Q: The target is a cytochrome c domain-containing protein from a Chitinophagales bacterium.

Target sequence: MKYLFVVACACLFFIGCSNDKTAMPAPKVLIEDTVISFSKDIVPILQVYCYGTGGQQCHVTNSNQGSNGDFTTCAGLIDKVNNGSLQSRVFSPSGGMPPSYSLGPTQIADTALQKLELWVNQGANCN

Starting nanobody, numbered sequentially along the chain: QVQLQESGGGLVQAGGSLRLSCAASGSTDDIYHVGWYRQAPGKEREQVAGIFSDGDTFYADSVKGRFTISRDNDTVYLQMNSLKPEDTAVYYCAALVYDEEAPNGYRWYWGQGTQVTVSS

Predicted structure:
């Protein structure tokens, strides 16, 4: 029984013909063994760094700081990934987020930043 | 499901030291972040230090070099050195905890607060 499918370009099988092709059974590569989950890994980062502290309501629904973007939903964060604002404001050292007037953190921890960057590079999935 | 109990507050002279403790009980294996927060009279509550489940830490600029956050099992400590009158506040610990029943998968739990008063 053959899944070669010389006739059928079944890209889901190991002898494929497309981009996920052939999908060689990928050996685990060092970084790609670590799939970043939006719900488990990104949400707590957003809550610590992006929602605000005390009476500051930043990247939440009905912000009282005039913040651009509501990150209580994955779609709201993805909008800023797609338009490049997340990358320019958070990943850039001069981007200014979290801001110096924050009543919470004014600098994102290196490991949290690395998780955000990796999540974006993996496709910013709502997983 | 998580309860937090602060202790260690009190009255201290400027330049002195205090150590705050935040003892967590309940479902403590799912704690992602523990923060120390403070609120002075007439001011907004601010976070002064935090520790993550991977051991990473951060500090507000106003306390860097003077305050140290650490964890031993289910107790998080805030060592406060070189205290100043402007450090006077009610100090709270709070934990962000994974809870699959919570609307966004995470829930905040807050302690009751402990008063720190630094006299000149």
């Amino acid at each position: 029984m053959k899944y070669l499918f010389v006739v059928a370009c079944a890209c889901l099988f190991f002898i494929g013909c497309s981009n996920d092709k052939t999908a060689m059974p990928a050996p685990k590569v060092l970084i790609e063994d670590t799939v970043i989950s939006f719900s488990k890994d990104i949400v707590p980062i957003l809550q610590v760094y992006c929602y605000g502290t005390g009476g500051q309501q930043c990247h939440v629904t009905n912000s009282n700081q005039g913040s651009n973007g509501d990150f209580t939903t994955c779609a709201g964060l993805i909008d800023k990934v797609n338009n490049g604002s997340l990358q320019s404001r958070v990943f850039s050292p001069s981007g200014g987020m979290p801001p110096s007037y924050s009543l919470g953190p004014t600098q994102i921890a290196d490991t949290a930043l690395q998780k955000l960057e990796l999540w974006v590079n993996q496709g910013a999935n709502c997983n | 499901q998580v309860q937090l109990q602060e202790s260690g507050g009190g009255l201290v002279q400027a330049g002195g030291s205090l150590r705050l403790s935040c003892a967590a009980s309940g479902s403590t294996d799912d704690i992602y972040h523990v923060g120390w927060y403070r609120q002075a009279p007439g001011k907004e509550r601010e976070q002064v230090a935090g520790i993550f489940s991977d051991g990473d830490t951060f500090y507000a600029d106003s306390v860097k070099g003077r305050f140290t956050i650490s964890r031993d099992n289910d107790t998080v400590y805030l060592q406060m050195n070189s205290l100043k009158p402007e450090d006077t506040a009610v100090y709270y610990c709070a934990a962000l905890v994974y809870d699959e029943e919570a609307p966004n998968g995470y829930r905040w739990y807050w302690g009751q607060g402990t008063q720190v008063t630094v006299s000149s």

All structures and binding outcomes here are computed from modelled interfaces, not measured.

The first trial is Y32L/W108N. The binder's Tyr32 rests on target Pro44, and its Trp108 hydrogen-bonds to target Gln47. Is this a predicted upgrade for binding?

A: No, it's a large downgrade. The variant has no reliable modelled placement on the target. Removing both aromatic rings may leave too little contact surface, but their effects can't be separated.

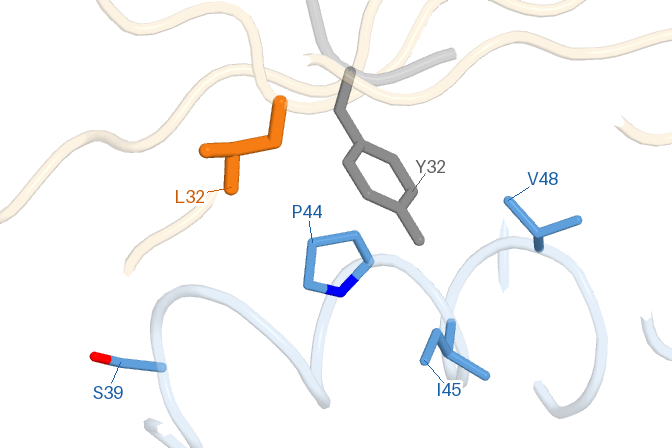
Y32L near target Pro44, Ile45 and Val48, with the old side chain gray, the new one orange and target residues blue. Only one of the repeated predictions is pictured each time, with dashes for its possible hydrogen bonds; some don't hold up in repeat predictions, and the text doesn't count them.

Q: In Y32A/H33Y/F58L, the old residues touch target Pro44, Val48 and Pro105, respectively. Is this variant predicted to bind more strongly?

A: Yes, it appears to, and it becomes the parent sequence. Those contacts survive, and Leu58 also reaches target Tyr49. The binder's framework Gln47 settles against target Gly104 and Pro105, although binder Asp54 and Asp56 lose hydrogen bonds to target Thr111. A better fit on this largely nonpolar surface may outweigh that loss.

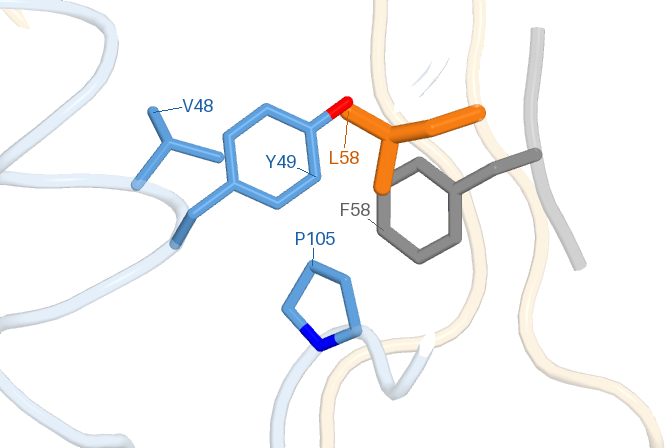
F58L beside target Val48, Tyr49 and Pro105.

Q: Next is D30N/L58F/W108N. Asp30 has no lasting target contact, Leu58 touches target Tyr49 and Pro105, and Trp108 bonds to target Gln47. Does this weaken predicted binding?

A: Yes, greatly, and no dependable complex emerges. W108N is shared with the first trial, which suggests the tryptophan matters, though other edits accompany it both times.

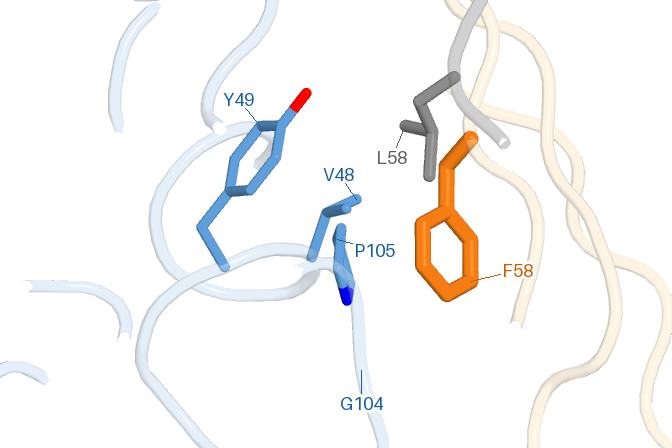
L58F beside target Val48, Tyr49, Gly104 and Pro105.

Q: In F52M/R107E, Phe52 lies across target Pro44, Ile45, Val48 and Tyr49, while Arg107 makes no regular contact. Is the variant predicted to bind worse than the parent sequence?

A: No, better, and both edits carry forward. Met52 retains Pro44, and Glu107 stays out of contact. Binder Lys64 gains a hydrogen bond to target Gln107, and binder Trp108 presses against target Gln47. Flexible methionine may let the surfaces settle together, or the charge reversal may help; the contacts don't decide it.

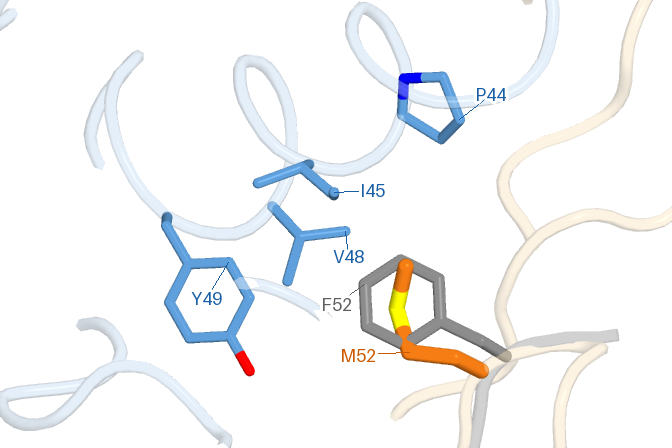
F52M facing target Pro44, Ile45, Val48 and Tyr49.

Q: Then comes Y33K/D56G/L58K. Tyr33 covers target Val48, and Leu58 meets target Tyr49 and Pro105. Asp56 forms a salt bridge with target Lys28 and hydrogen bonds with target Thr111 and Ala112. Is this bad news for predicted binding?

A: Yes, very bad news, with no trustworthy bound arrangement. Lysines are probably costly to bury against nonpolar residues, and glycine has no side chain to take over aspartate's bonds.

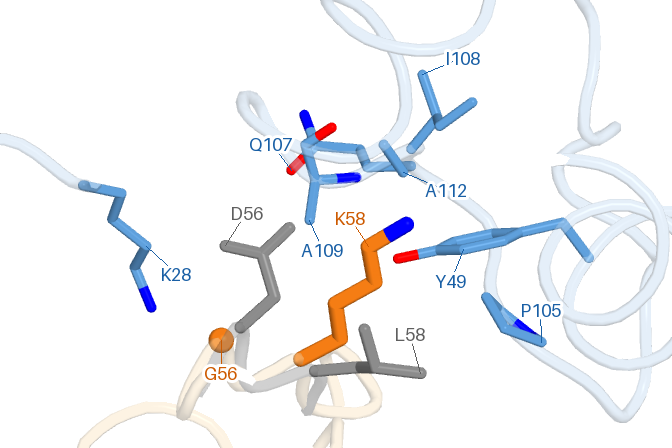
L58K and D56G laid onto the earlier design's pose, near target Lys28, Tyr49, Pro105, Ala109 and Ala112.

Q: A32Y/Y33H restores the starting residues where Ala32 touches target Pro44 and Tyr33 touches target Val48. Is that a predicted upgrade on the parent sequence?

A: No, it's a steep downgrade. Tyr32 reaches both target residues and His33 keeps Val48, but binder Asp54 loses a salt bridge to target Lys115, and Asp56 loses its bond to the target's Ala112 backbone. The restored pair may seat the binder differently, at CDR2's expense.

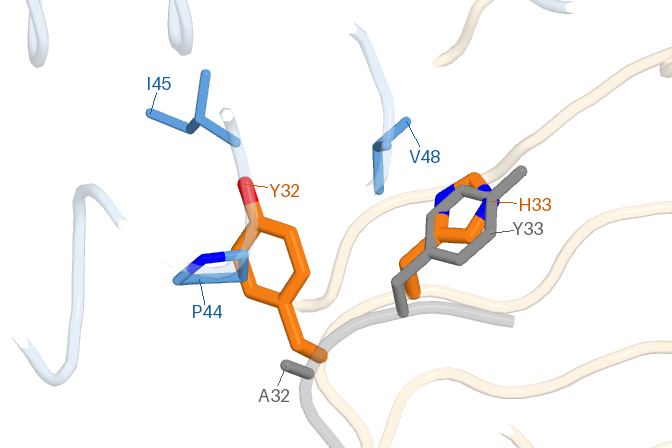
A32Y and Y33H beside target Pro44, Ile45 and Val48.

Q: T57I replaces a threonine that only grazes target Ala109. Is this variant predicted to bind more strongly?

A: Yes, it appears to, and it is the new parent sequence. Ile57 has no persistent target contact, but binder Asp54 now nestles against target Thr111 and Lys115. The benefit seems indirect, perhaps through the shape of the CDR2 loop.

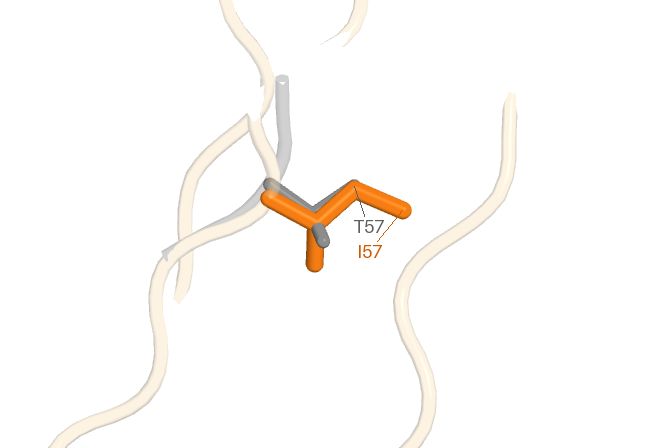
T57I, with no target residue close enough to be drawn.

Q: Next is D56I/Y98W/Y106T. Asp56 bonds to target Thr111 and Ala112, and Tyr98 touches target Lys40. Tyr106 bonds to the target backbone at Ser39 and Lys40 and covers Val43 and Pro44. Does this weaken predicted binding?

A: Yes, severely. Ile56 touches Thr111 and Ala112, but its side chain cannot hydrogen-bond. Trp98 bonds to the Lys40 backbone and reaches Pro44, while Thr106 trades tyrosine's contacts for a bond to target Gln47. These gains apparently cannot replace what aspartate and tyrosine supply.

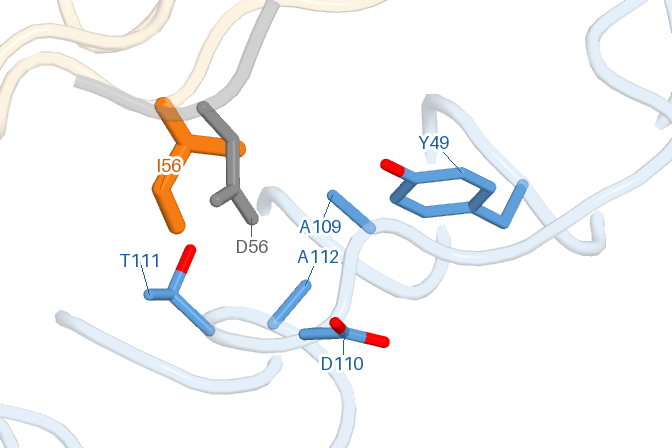
D56I beside target Tyr49, Ala109, Thr111 and Ala112.

Q: In Y33V/D56L/L58V, Tyr33 meets target Val48, Asp56 bonds to target Thr111 and Ala112, and Leu58 touches target Tyr49 and Pro105. Is predicted binding worse than the parent sequence's?

A: Yes, far worse. All the new side chains still touch those partners, but the hydrogen bonds at position 56 vanish, and binder Tyr37 leaves target Thr53. Leucine may be covering polar groups without satisfying them, and the smaller valines may loosen the fit.

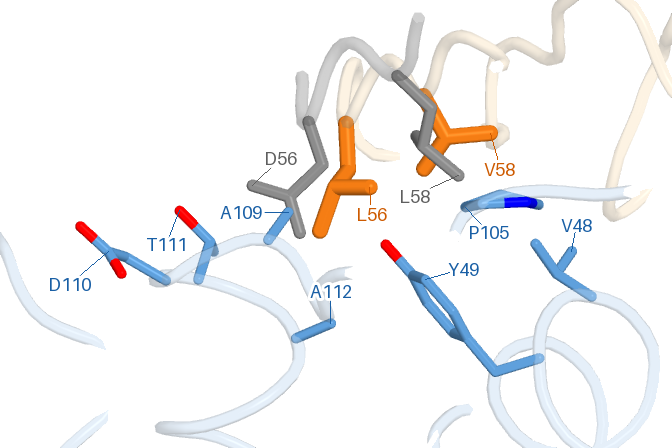
D56L and L58V near target Val48, Tyr49, Pro105, Thr111 and Ala112.

Q: In D54W/Y106W, Asp54 touches target Thr111 and pairs with Lys115, while Tyr106 lies along target Ser39, Lys40, Val43 and Pro44. Is this bad news for predicted binding?

A: No, neither good nor bad, so the parent sequence stays. Trp54 gives up the salt bridge but spreads over target Ile45, Thr111, Ala112 and Lys115. Trp106 keeps tyrosine's partners, though not the bond to Lys40. Added surface may offset the lost polar interactions.

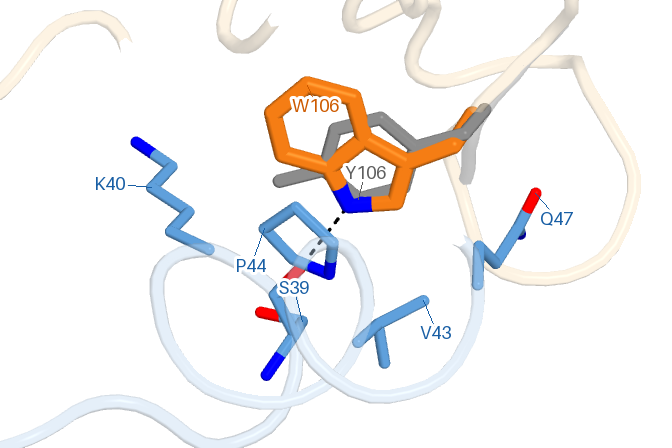
Y106W beside target Ser39, Lys40, Val43, Pro44 and Gln47.

Q: Y33F/D54K changes the tyrosine on target Val48 and the aspartate paired with target Lys115. Is it a predicted upgrade?

A: No, it's a downgrade. Phe33 still meets Val48. Lys54 finds a salt bridge with target Asp41 but puts positive charge near Lys115, and binder Asp56 loses its bond to the target's Thr111 backbone. Repulsion is a plausible cause, though the missing tyrosine hydroxyl could contribute.

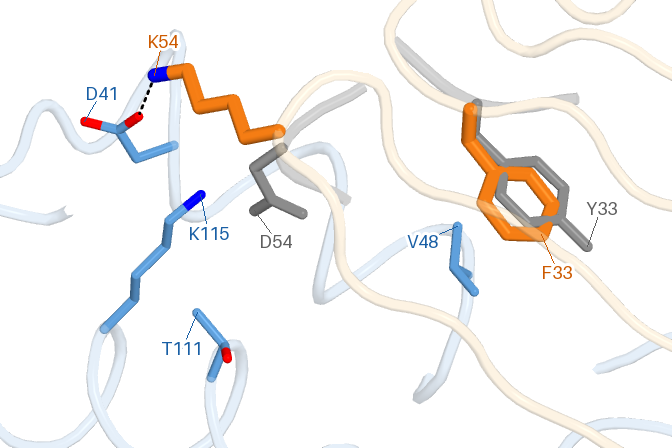
D54K and Y33F with target Asp41, Val48, Thr111 and Lys115.

Q: D54Q alone replaces that aspartate, which sits against target Thr111 and Lys115. Is this variant predicted to bind more strongly?

A: No, it appears to bind more weakly. Gln54 only brushes those residues, and binder Asp56 again loses the Thr111 backbone bond. Glutamine offers neither aspartate's charge nor tryptophan's broad surface, which may explain why it falls short.

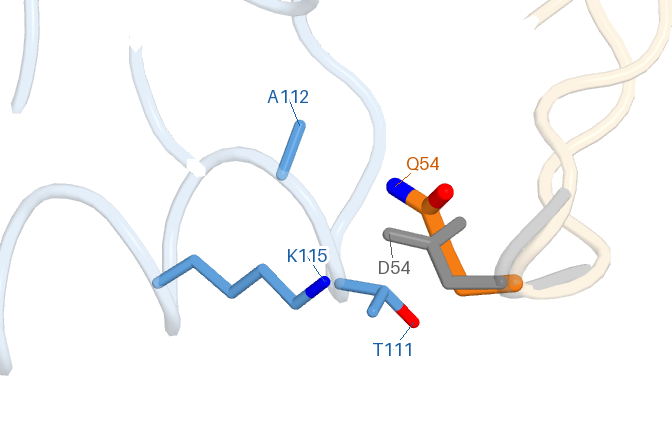
D54Q near target Thr111, Ala112 and Lys115.

Q: In Y33H/I57T/E101D, Tyr33 touches target Val48, while Ile57 and Glu101 have no consistent target partner. Does this weaken predicted binding?

A: Yes, it does. His33 keeps Val48, Thr57 skims target Ala109, and Asp101 remains out of contact. Binder Asp54 slips off target Thr111, and binder Gln47 off target Gly104 and Pro105. Undoing the helpful T57I probably accounts for part of the loss.

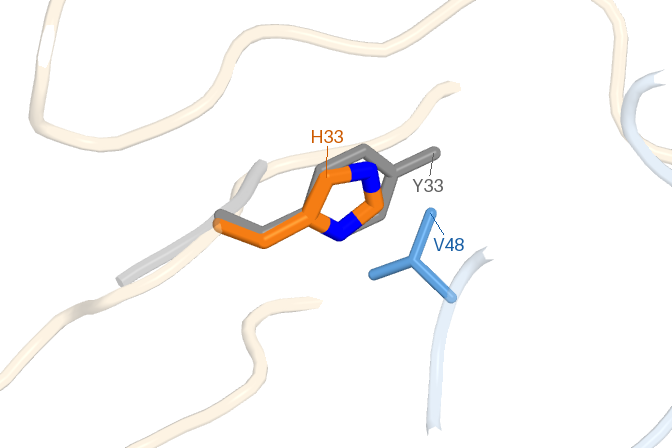
Y33H beside target Val48.

Q: In D56E/Y98F, Asp56 bonds to the target's Thr111 side chain and its backbone at Thr111 and Ala112, while Tyr98 touches target Lys40. Is predicted binding worse than the parent sequence's?

A: Yes, worse. Phe98 keeps Lys40. Glu56 still bonds to Thr111 but loses the backbone bonds, and binder Asp54 sits less snugly. The charge is unchanged, so glutamate's extra length is the likely problem.

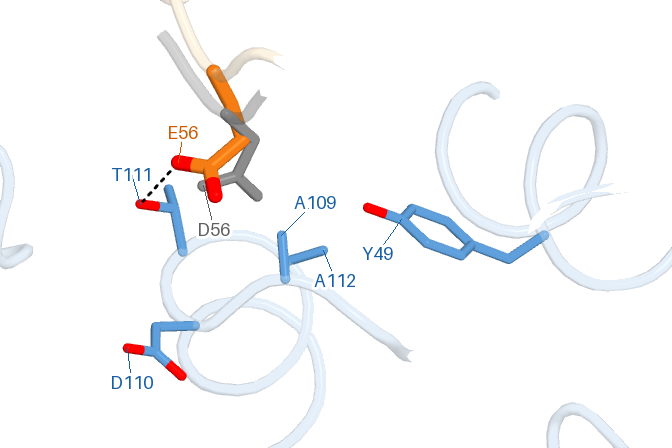
D56E beside target Tyr49, Ala109, Thr111 and Ala112.

Q: D56T/L58F changes the same aspartate, along with the leucine on target Tyr49 and Pro105. Is this bad news for predicted binding?

A: Yes, very bad news. Thr56 keeps only the bond to the target's Thr111 side chain, and Phe58 exchanges Tyr49 for target Gly104. Binder Tyr37 and Glu44 lose target Thr53 and Gly55, respectively, suggesting that the disturbance spreads to the framework.

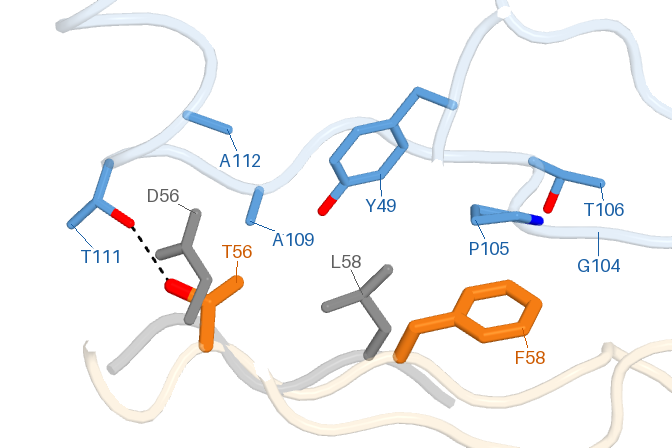
D56T and L58F near target Tyr49, Gly104, Pro105, Thr111 and Ala112.

Q: In D56Q/Y106H, both old residues bond to the target backbone, Asp56 at Thr111 and Ala112, and Tyr106 at Ser39 and Lys40. Is this a predicted upgrade?

A: No, it's a large downgrade. Gln56 bonds to the Thr111 side chain, and His106 still touches target Val43 and Pro44, but neither holds the backbone. Losing both anchors likely explains the drop.

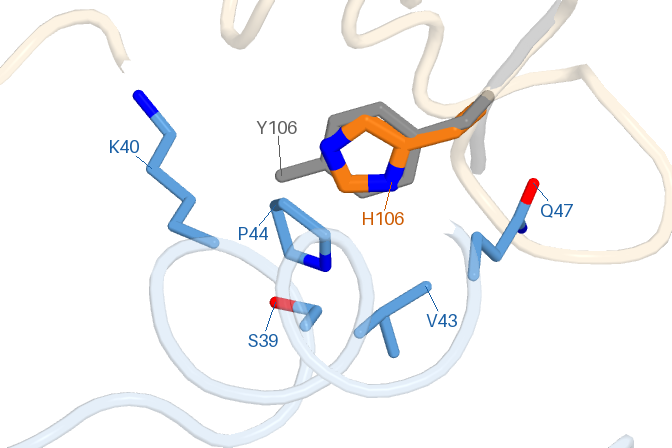
Y106H beside target Ser39, Lys40, Val43, Pro44 and Gln47.

Q: Y98H replaces the tyrosine resting on target Lys40. Is this variant predicted to bind more strongly?

A: No, it appears comparable, and the parent sequence stays. His98 doesn't maintain the contact, so that contact probably contributes little. This also points toward D56E as the costly edit in D56E/Y98F.

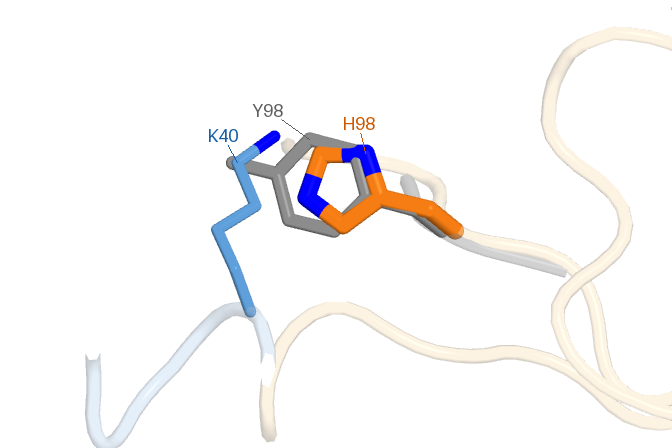
Y98H near target Lys40.

Q: In Y33L/M52Y, Tyr33 touches target Val48, and Met52 touches target Pro44 and Val48. Does this weaken predicted binding?

A: Yes, sharply, and the complex can't be modelled with confidence. Moving the aromatic bulk from position 33 to 52 may spoil their shared fit around Val48, but no contacts are available to confirm it.

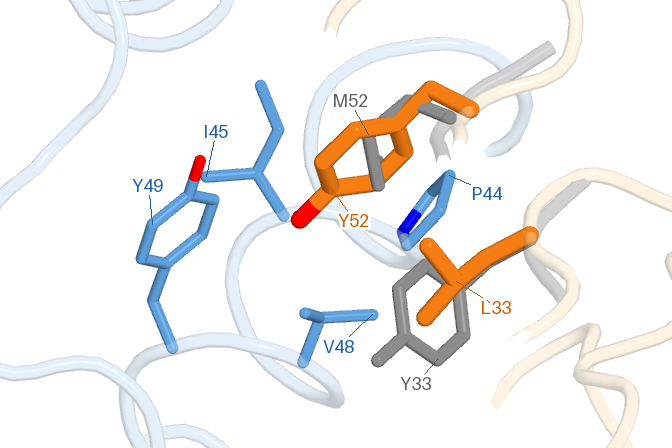
M52Y and Y33L laid onto the earlier design's pose, near target Pro44, Ile45, Val48 and Tyr49.

Q: Which design is best overall?

A: The one carrying Y32A/H33Y/F52M/T57I/F58L/R107E. It has a confidently modelled interface and is predicted to bind far better than the start.

Its sequence: QVQLQESGGGLVQAGGSLRLSCAASGSTDDIAYVGWYRQAPGKEREQVAGIMSDGDILYADSVKGRFTISRDNDTVYLQMNSLKPEDTAVYYCAALVYDEEAPNGYEWYWGQGTQVTVSS

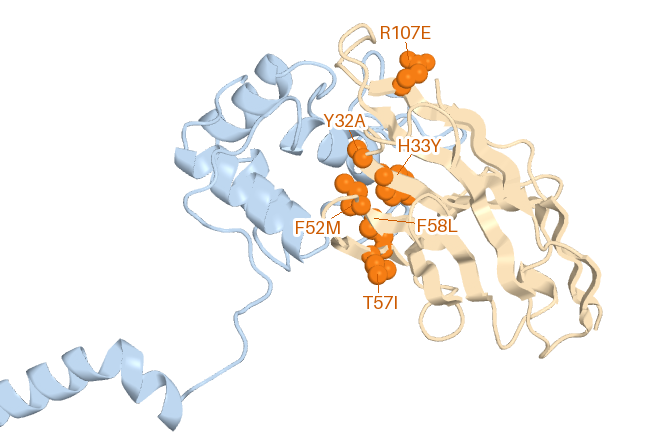
The whole final complex, with the target pale blue, the binder pale orange and side chains that differ from the start as orange spheres.

Q: What does this target want from a binder?

A: The predictions favor a close, mostly nonpolar fit over target Pro44, Val48, Tyr49 and Pro105, supplied by a small Ala32, an aromatic Tyr33, a flexible Met52 and Leu58. These were changed in groups, so their individual shares are uncertain. Binder Ile57 seems to help indirectly.

Around that patch, they favor polar anchors on the binder: a short, acidic Asp56 for the target backbone at Thr111 and Ala112, Asp54 opposite target Lys115, a large aromatic at 106 reaching the target backbone near Ser39, and Trp108 on target Gln47. Tryptophans at 54 and 106 are tolerated together, and position 98 looks forgiving. The binder's framework Tyr37, Glu44, Glu46 and Gln47, never edited, hold the target loops around Thr53 and Leu103.

The predictions argue against lysines facing the nonpolar patch or target Lys115, glutamine at 54, and smaller side chains at 106 or 108. They also argue against replacing Asp56: every variant that does so fares worse, though always with other edits alongside.